Student: How can an antibody grip a patch where lysines, an arginine and a glutamate surround a loop with exposed backbone and a few nonpolar spots? The target is a transcription regulator AsnC/Lrp ligand binding domain-containing protein.

Target sequence: MPVLAFIFIECTVGKAKDVAKKIAKISGVRISHAVTGAYDTIALIEAPDVNALGTTVVSKIQAVPGVLRTSTNVVVE

Starting antibody Fv: VH: QVQLQESGPGLVKPSQTLSLTCSFSGFSLSTYDMDVGWIRQPSGKGLEWLAHIDQLDDKYYNPSLKSRLTISKDTSKNQVSLKITSVTAADTAVYFCAHLKSLYFKFDYWGQGTLVTVSS VL: DIQMTQSTSSLSASVGDRVTITCRASQSIYNDLNWYQQKPGKAVKLLIYYAKKLQSGVPSRFSGSGSGTDYTLTISSLQQEDFATYFCQQSTGIPLTFGQGTKLEIK

Modelled complex:
């Protein structure tokens, strides 16, 4: 079953928009925007399953230049 | 039930603008994960993704053609259009529109294709 | 950009044969690979997505395998209607790219 998650992303200074643009090009990303507040970029992603969600976050999102930390928040409803 | 149909000019002269329309049924462009993309195939050659557009009106273009491409949608008419400016013989191809799901980036339903020939 | 290579441009085979078509990516694509079938005069048909998942309505004689950069499409017992051109497509990210195609012909 597909899973949904919000990914809260900390970025290096000045990189939030570039990070948001690069994340938007990854398969399964529904939304990716630079934001204000405690985090710099927020993405909503859909993955085929929990294992694929982990791969997307670690292997694809965290590999984007300018990403410092991510927080994965799986949608429960 | 998802169906797509391409409409194009058939013949276009070099340096002109090629305009294509995709008309579809069985889904809405306002729905998440119901994107439309354009793919082309020159005679005897492989498939080349050109562009797609999502429900947020975000547009994605092949970088090799980006300055020449414009994709747009008319949600009320269930249509997506593609324009290619300054065409040359290299733009002669069969042009397909297809339904694109952002999960997997899969083209799960395709039109039959329309041939566009660029000839002087 | 991720380049997709199908090193074999054409294959000849007989009905009943087991056929394998290969596709190589220029970098790891994390099973983000789709397979398509194209016949003259027909709409292109999605067969396999996410390397191994069978699209609804596609016969079970089609299967996908592979990981990393190397992927295969297998037809376990070739049928008359399977003679077509087969394309792989990476879906890791934009720009979306296709292999050059492998034409499967009747021997």
């Amino acid at each position: 079953m597909p899973v949904l998650a919000f990914i809260f992303i900390e970025c290096t200074v000045g990189k939030a928009k570039d990070v948001a643009k690069k994340i938007a090009k990854i398969s399964g990303v529904r939304i990716s925007h630079a934001v204000t507040g405690a985090y710099d970029t927020i993405a909503l992603i859909e993955a085929p399953d929990v294992n694929a969600l982990g791969t997307t976050v670690v292997s694809k999102i965290q590999a984007v230049p300018g990403v410092l930390r991510t927080s994965t928040n799986v949608v429960v409803e | 039930q998802v169906q797509l149909q391409e409409s194009g000019p058939g013949l276009v002269k070099p340096s002109q603008t090629l305009s294509l329309t995709c008309s579809f049924s069985g889904f809405s462009l306002s729905t998440y994960d119901m994107d439309v993309g354009w793919i082309r195939q020159p005679s005897g050659k492989g498939l080349e993704w050109l562009a797609h557009i999502d429900q947020l009106d975000d547009k994605y273009y092949n970088p090799s053609l980006k300055s020449r491409l414009t994709i747009s949608k008319d949600t009320s008419k269930n249509q997506v259009s593609l324009k290619i400016t300054s065409v040359t013989a290299a733009d002669t191809a069969v042009y397909f529109c297809a339904h694109l799901k952002s999960l997997y980036f899969k083209f799960d339903y395709w039109g039959q294709g329309t041939l566009v020939t660029v000839s002087s | 950009d991720i380049q997709m290579t199908q090193s074999t441009s054409s294959l000849s085979a007989s009905v009943g044969d087991r056929v394998t078509i290969t596709c190589r990516a220029s970098q790891s694509i994390y099973n983000d690979l789709n397979w398509y079938q194209q016949k003259p005069g027909k709409a292109v048909k999605l067969l396999i997505y996410y390397a191994k998942k069978l699209q609804s309505g596609v016969p079970s004689r089609f299967s996908g395998s592979g990981s990393g950069t190397d992927y295969t499409l297998t037809i376990s017992s070739l049928q008359q209607e399977d003679f077509a051109t087969y394309f792989c497509q990476q879906s890791t990210g934009i720009p979306l790219t296709f292999g050059q195609g492998t034409k499967l012909e009747i021997k």

Tutor: It has to reconcile charge, shape and hydrogen bonding. All structures and binding effects here are computed predictions, not laboratory measurements. Numbering is sequential along each chain. Antibody residues are marked heavy or light, and the others belong to the target.

Student: The first trial combines heavy Y32Q, Y60M and S102Q. Heavy Y32 lies against target R30 and hydrogen-bonds to it, heavy Y60 grazes A24, and the backbone of heavy S102 bonds to S27 and G28. What happens?

Tutor: The modelled interface deteriorates, and the variant cannot be placed reliably. Losing the ring against R30 may matter, but no mutation is isolated.

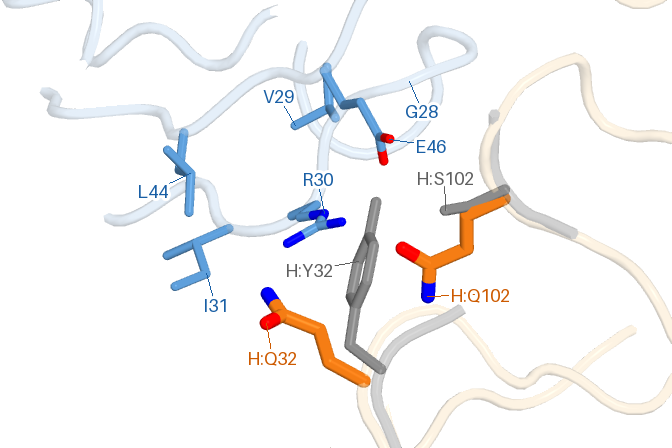
Heavy S102Q and Y32Q near target G28, R30 and E46, with old side chains gray, new ones orange and target residues blue. Each close-up shows one of several predicted models, with close polar atoms joined by dashes; a bond that most other predictions lack is treated as absent in the text.

Student: What about heavy L103T and Y104N in CDR-H3? The leucine touches target P2, E46, A47 and P48, while the tyrosine covers P48 and bonds to S27 through its backbone.

Tutor: This is a poorer predicted binder than the start, with no dependable pose. Both replacements are smaller and more polar, so they probably give up nonpolar contact around P48.

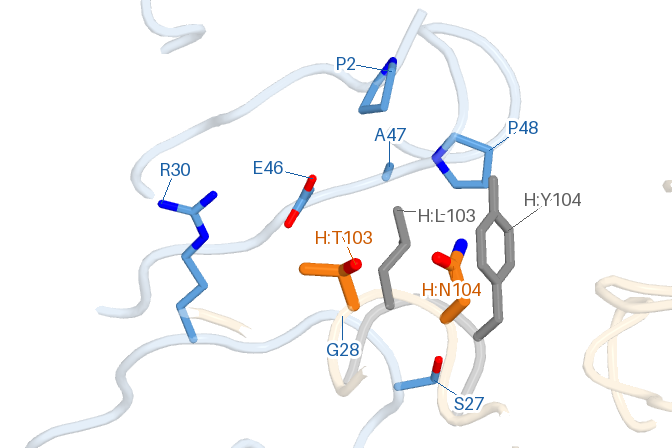
Heavy L103T and Y104N, overlaid on the earlier pose, near target P2, S27, E46, A47 and P48.

Student: Light D32 forms a salt bridge with target K60, and light T92 pairs backbone to backbone with S27. How do light D32N and T92S fare?

Tutor: The modelled interaction gets weaker, and the new contacts are uncertain. Serine can offer the same backbone bond, so neutralizing the partner of K60 is the likelier cause.

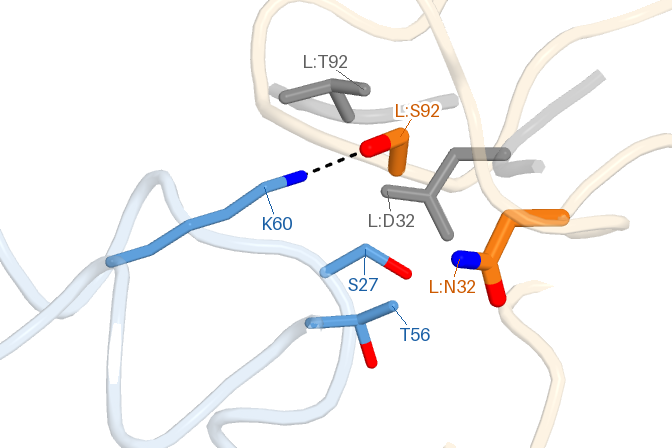
Light T92S and D32N beside target S27, T56 and K60.

Student: Next come light Y30E, Y50I and G93Q. Light Y30 rests on target T55, S59 and K60, light Y50 sits on P48, and light G93 brushes K25.

Tutor: The modelled interface deteriorates, leaving no trustworthy placement. Removing two aromatic rings plausibly costs packing against the helix and the proline.

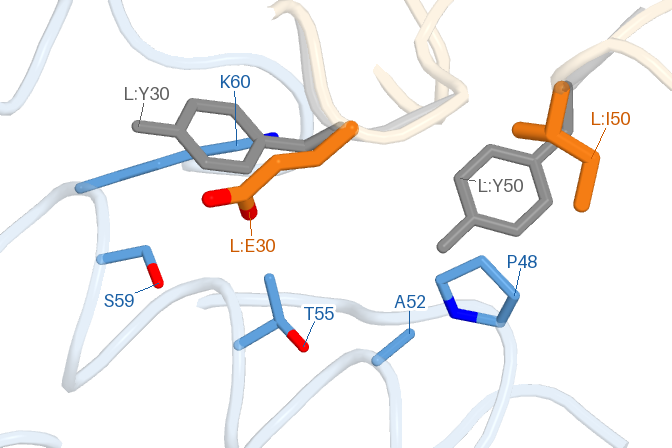
Light Y30E and Y50I, overlaid on the earlier pose, near target P48, T55, S59 and K60.

Student: And heavy S102N with light Y30D and I94Y? The serine bonds to target S27 and G28, the tyrosine leans on the K60 helix, and the isoleucine lies along K25, sharing a backbone hydrogen bond with it.

Tutor: That makes a poorer predicted binder, whose geometry is unresolved. The lost ring at light 30 is one suspect, though either other mutation could contribute.

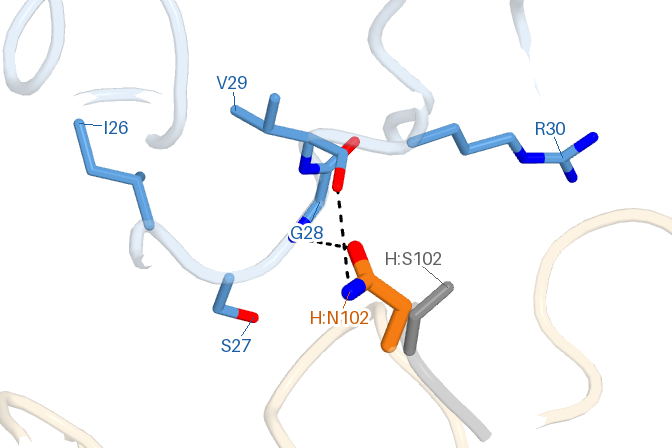
Heavy S102N beside the target stretch from I26 to R30.

Student: Suppose the tyrosines on the K60 helix and on P48 change through light Y30N and Y50F, respectively.

Tutor: The modelled interaction is weaker than the start's, with no clear pose. Phenylalanine preserves a ring for P48, which points tentatively to the small, polar asparagine.

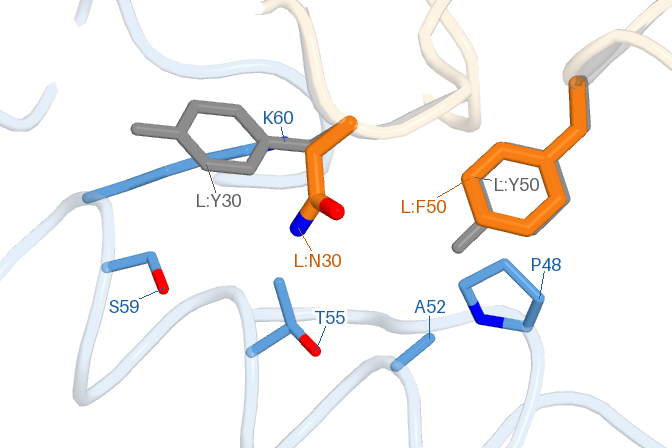
Light Y30N and Y50F, overlaid on the earlier pose, near target P48, T55, S59 and K60.

Student: Another trial pairs light Y50I with light S91Q. The tyrosine meets target P48, and the serine only just reaches S27.

Tutor: Here the modelled interface deteriorates, and the contacts cannot be read reliably. Isoleucine may cover proline less well than a flat ring does, or glutamine may crowd the loop.

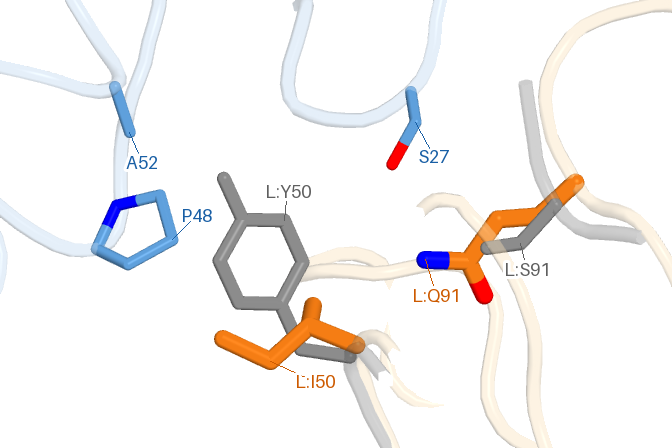
Light Y50I and S91Q, overlaid on the earlier pose, near target S27, P48 and A52.

Student: What of heavy L56W with light Y30E? The leucine, in CDR-H2, skims target R30, and the tyrosine covers T55, S59 and K60.

Tutor: It is a poorer predicted binder without a settled pose. Glutamate might seem suited to K60, but it probably cannot replace the ring's broad contact. The bulky tryptophan could also interfere.

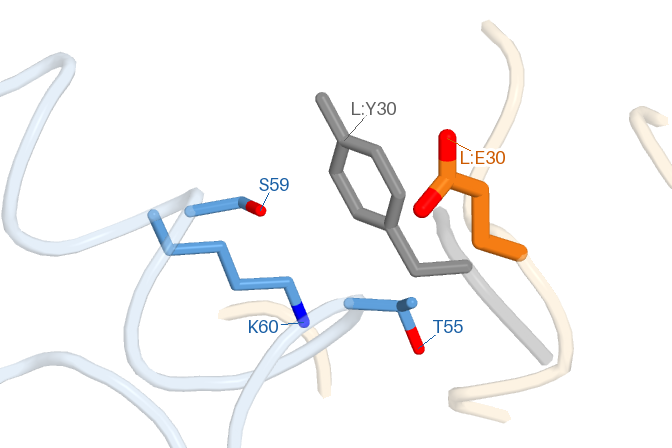
Light Y30E facing target T55, S59 and K60.

Student: Heavy Y60R comes alone, at a CDR-H2 position that makes only glancing contact with target A24.

Tutor: The modelled interaction gets weaker, so the start remains the running best. No reliable pose emerges, and so faint an original contact does not explain the result.

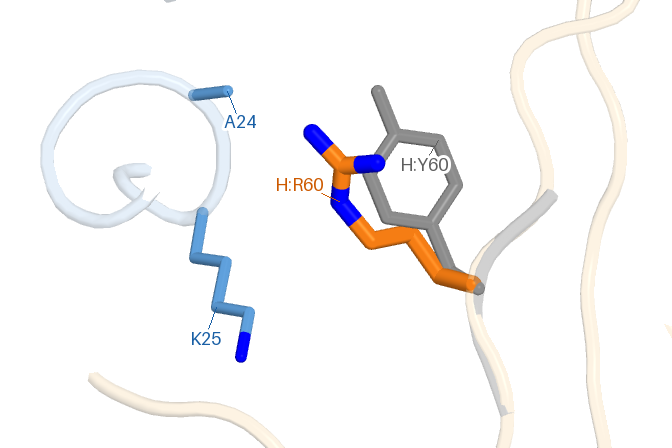
Heavy Y60R, overlaid on the earlier pose, near target A24 and K25.

Student: How about light G93I, where the CDR-L3 glycine hardly meets target K25?

Tutor: The modelled interface improves, and this becomes the running best. The isoleucine settles against K25 and I26. Lysine has a long hydrocarbon stem beneath its charge, so a nonpolar side chain probably buries surface that glycine leaves open.

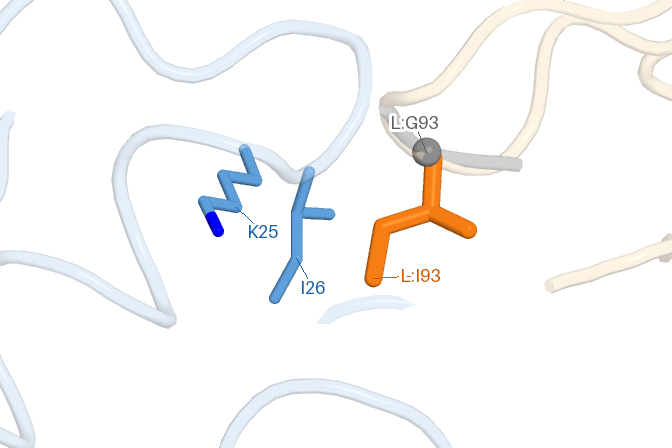
Light G93I beside target K25 and I26.

Student: With light I93 carried forward, light Y30D alone replaces the ring on target T55, S59 and K60. What follows?

Tutor: A far poorer predicted binder, with no credible placement. This isolates the position, and suggests that a short acid is no substitute for the tyrosine's packing, even beside a lysine.

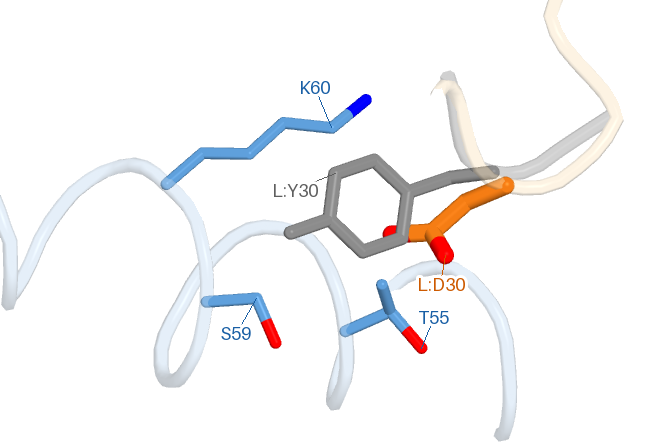
Light Y30D, overlaid on the earlier pose, near target T55, S59 and K60.

Student: Now take heavy S102K and light T92D. In the running best, the serine shares a backbone bond with target G28, while the threonine shares one with S27 and touches K60.

Tutor: The modelled interaction gets stronger, and both mutations are kept. The backbone bonds persist, and light D92 adds a salt bridge to K60. That charge pair is the likely reason, although its effect is not separated from that of heavy K102.

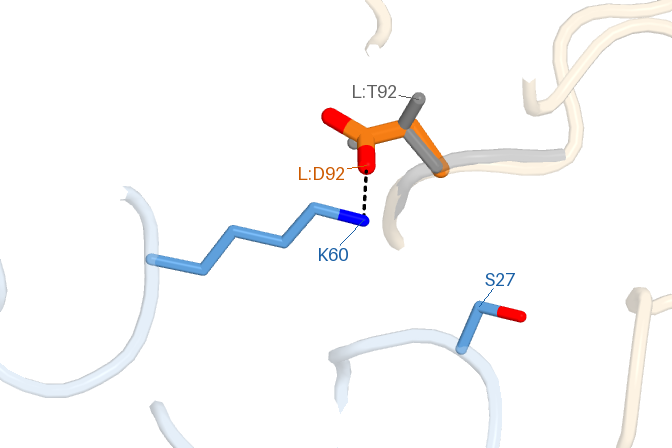
Light T92D beside target S27 and K60.

Student: On that design, what does heavy Y60G do? The tyrosine still only grazes target A24.

Tutor: The modelled interface deteriorates sharply. Glycine makes no lasting contact with the target, but contacts hardly explain so large a loss. Since arginine also does worse here, the tyrosine may support the antibody's own loop structure.

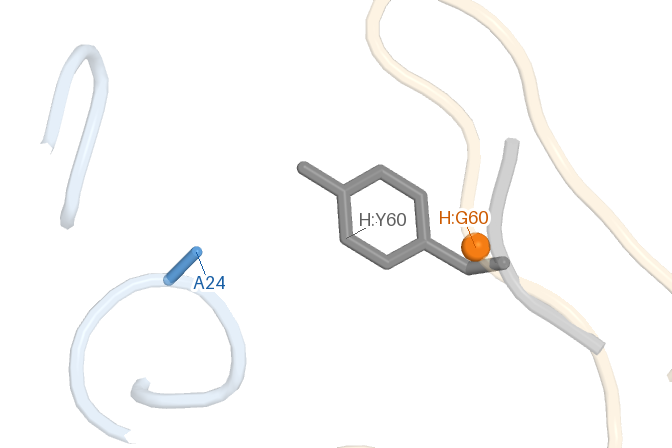
Heavy Y60G near target A24.

Student: And light Y30T, putting a small neutral residue where the ring meets target T55, S59 and K60?

Tutor: It is a poorer predicted binder than the running best. Threonine holds no consistent contact, and a backbone hydrogen bond from light S91 to target S27 disappears too. The ring may both cover the helix and steady neighbouring contacts.

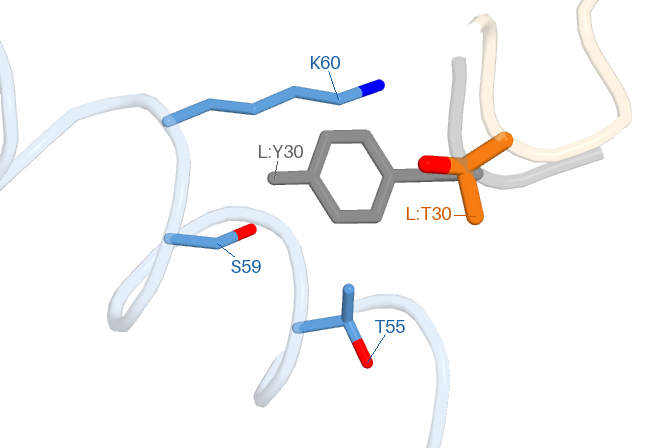
Light Y30T facing target T55, S59 and K60.

Student: Consider light Y30E, Y50N and D92K together. The tyrosines contact the K60 helix and P48, and the aspartate bonds to S27 and pairs with K60.

Tutor: The modelled interaction gets much weaker, and the pose is uncertain. Two rings vanish and a positive charge replaces a partner of K60, so lost packing and repulsion may add up.

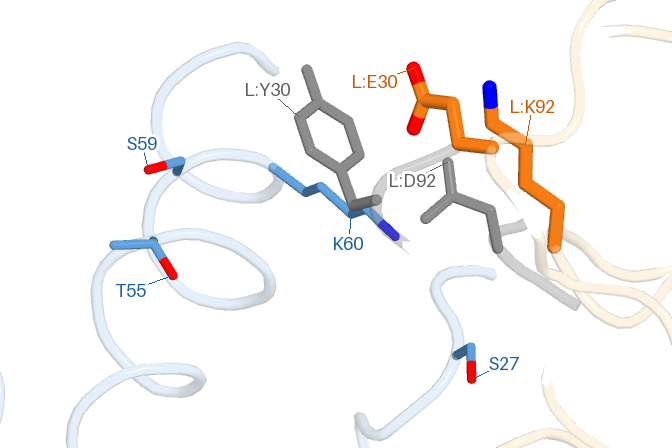
Light D92K and Y30E near target S27, T55, S59 and K60.

Student: What about heavy Y104F with light S91G and I94L? The tyrosine and serine both bond to target S27 through their backbones, and the tyrosine also covers P48. The isoleucine has backbone and packing contacts with K25.

Tutor: This is a better predicted binder and becomes the running best. All those contacts remain, so they do not explain the gain. A subtly better fit is possible, but no single mutation can take the credit.

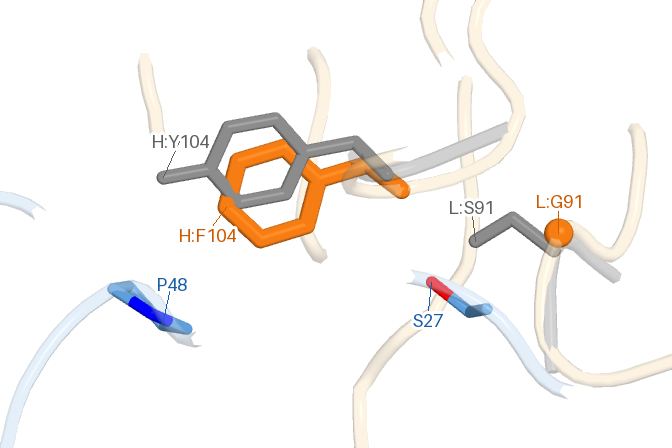
Heavy Y104F and light S91G beside target S27 and P48.

Student: From there, a trial makes heavy Y32R, heavy D33P and light G91K. The tyrosine rests on target R30 and hydrogen-bonds to R30 and E46, the aspartate sits near the like-charged E46, and the glycine's backbone bonds to S27.

Tutor: The modelled interface deteriorates greatly, with no dependable pose. Any relief of repulsion at E46 seems outweighed: arginine may repel R30, proline may distort CDR-H1, and lysine may not fit beside S27.

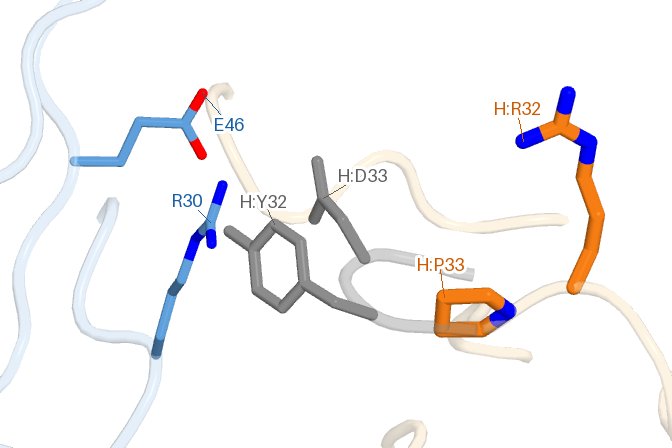
Heavy Y32R and D33P, overlaid on the earlier pose, near target R30 and E46.

Student: Which design ranks highest overall?

Tutor: The one carrying heavy S102K and Y104F with light S91G, T92D, G93I and I94L. It is a far better predicted binder than the start, and its interface is modelled with confidence.

Its sequence: VH: QVQLQESGPGLVKPSQTLSLTCSFSGFSLSTYDMDVGWIRQPSGKGLEWLAHIDQLDDKYYNPSLKSRLTISKDTSKNQVSLKITSVTAADTAVYFCAHLKKLFFKFDYWGQGTLVTVSS VL: DIQMTQSTSSLSASVGDRVTITCRASQSIYNDLNWYQQKPGKAVKLLIYYAKKLQSGVPSRFSGSGSGTDYTLTISSLQQEDFATYFCQQGDILPLTFGQGTKLEIK

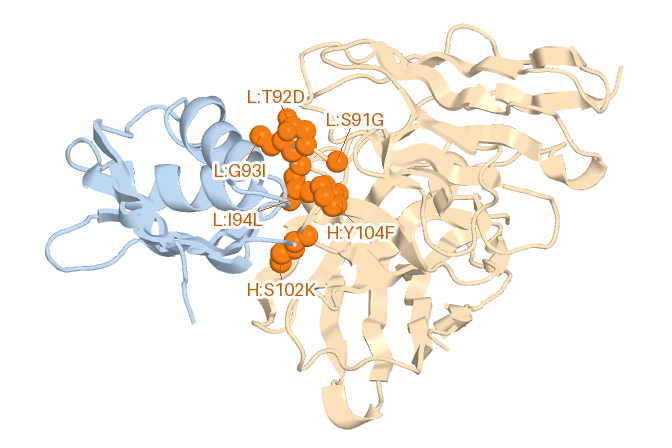
The whole final complex, with the target pale blue, the binder pale orange and side chains that differ from the start as orange spheres.

Student: So what does this target want from a binder?

Tutor: The predictions favor backbone hydrogen bonds to target K25, S27 and G28, supplied by heavy 102 and 104 and light 91, 92 and 94. Around these they favor nonpolar cover: light I93, light L94 and heavy F105 over K25 and its neighbours, heavy L103 on E46 and A47, and rings at heavy 104 and light 50 on P48. Target K60 is best served by light Y30 together with acids at light 32 and 92, while heavy Y32 engages R30 and E46.

The clearest evidence supports isoleucine at light 93 and tyrosines at light 30 and heavy 60, since those positions are mutated singly. The rest comes from contacts and combined mutations. The predictions favor avoiding small polar or acidic replacements for the contact rings and, more tentatively, long side chains at light 91 or positive charges at light 92 and heavy 32, which face target K60 and R30.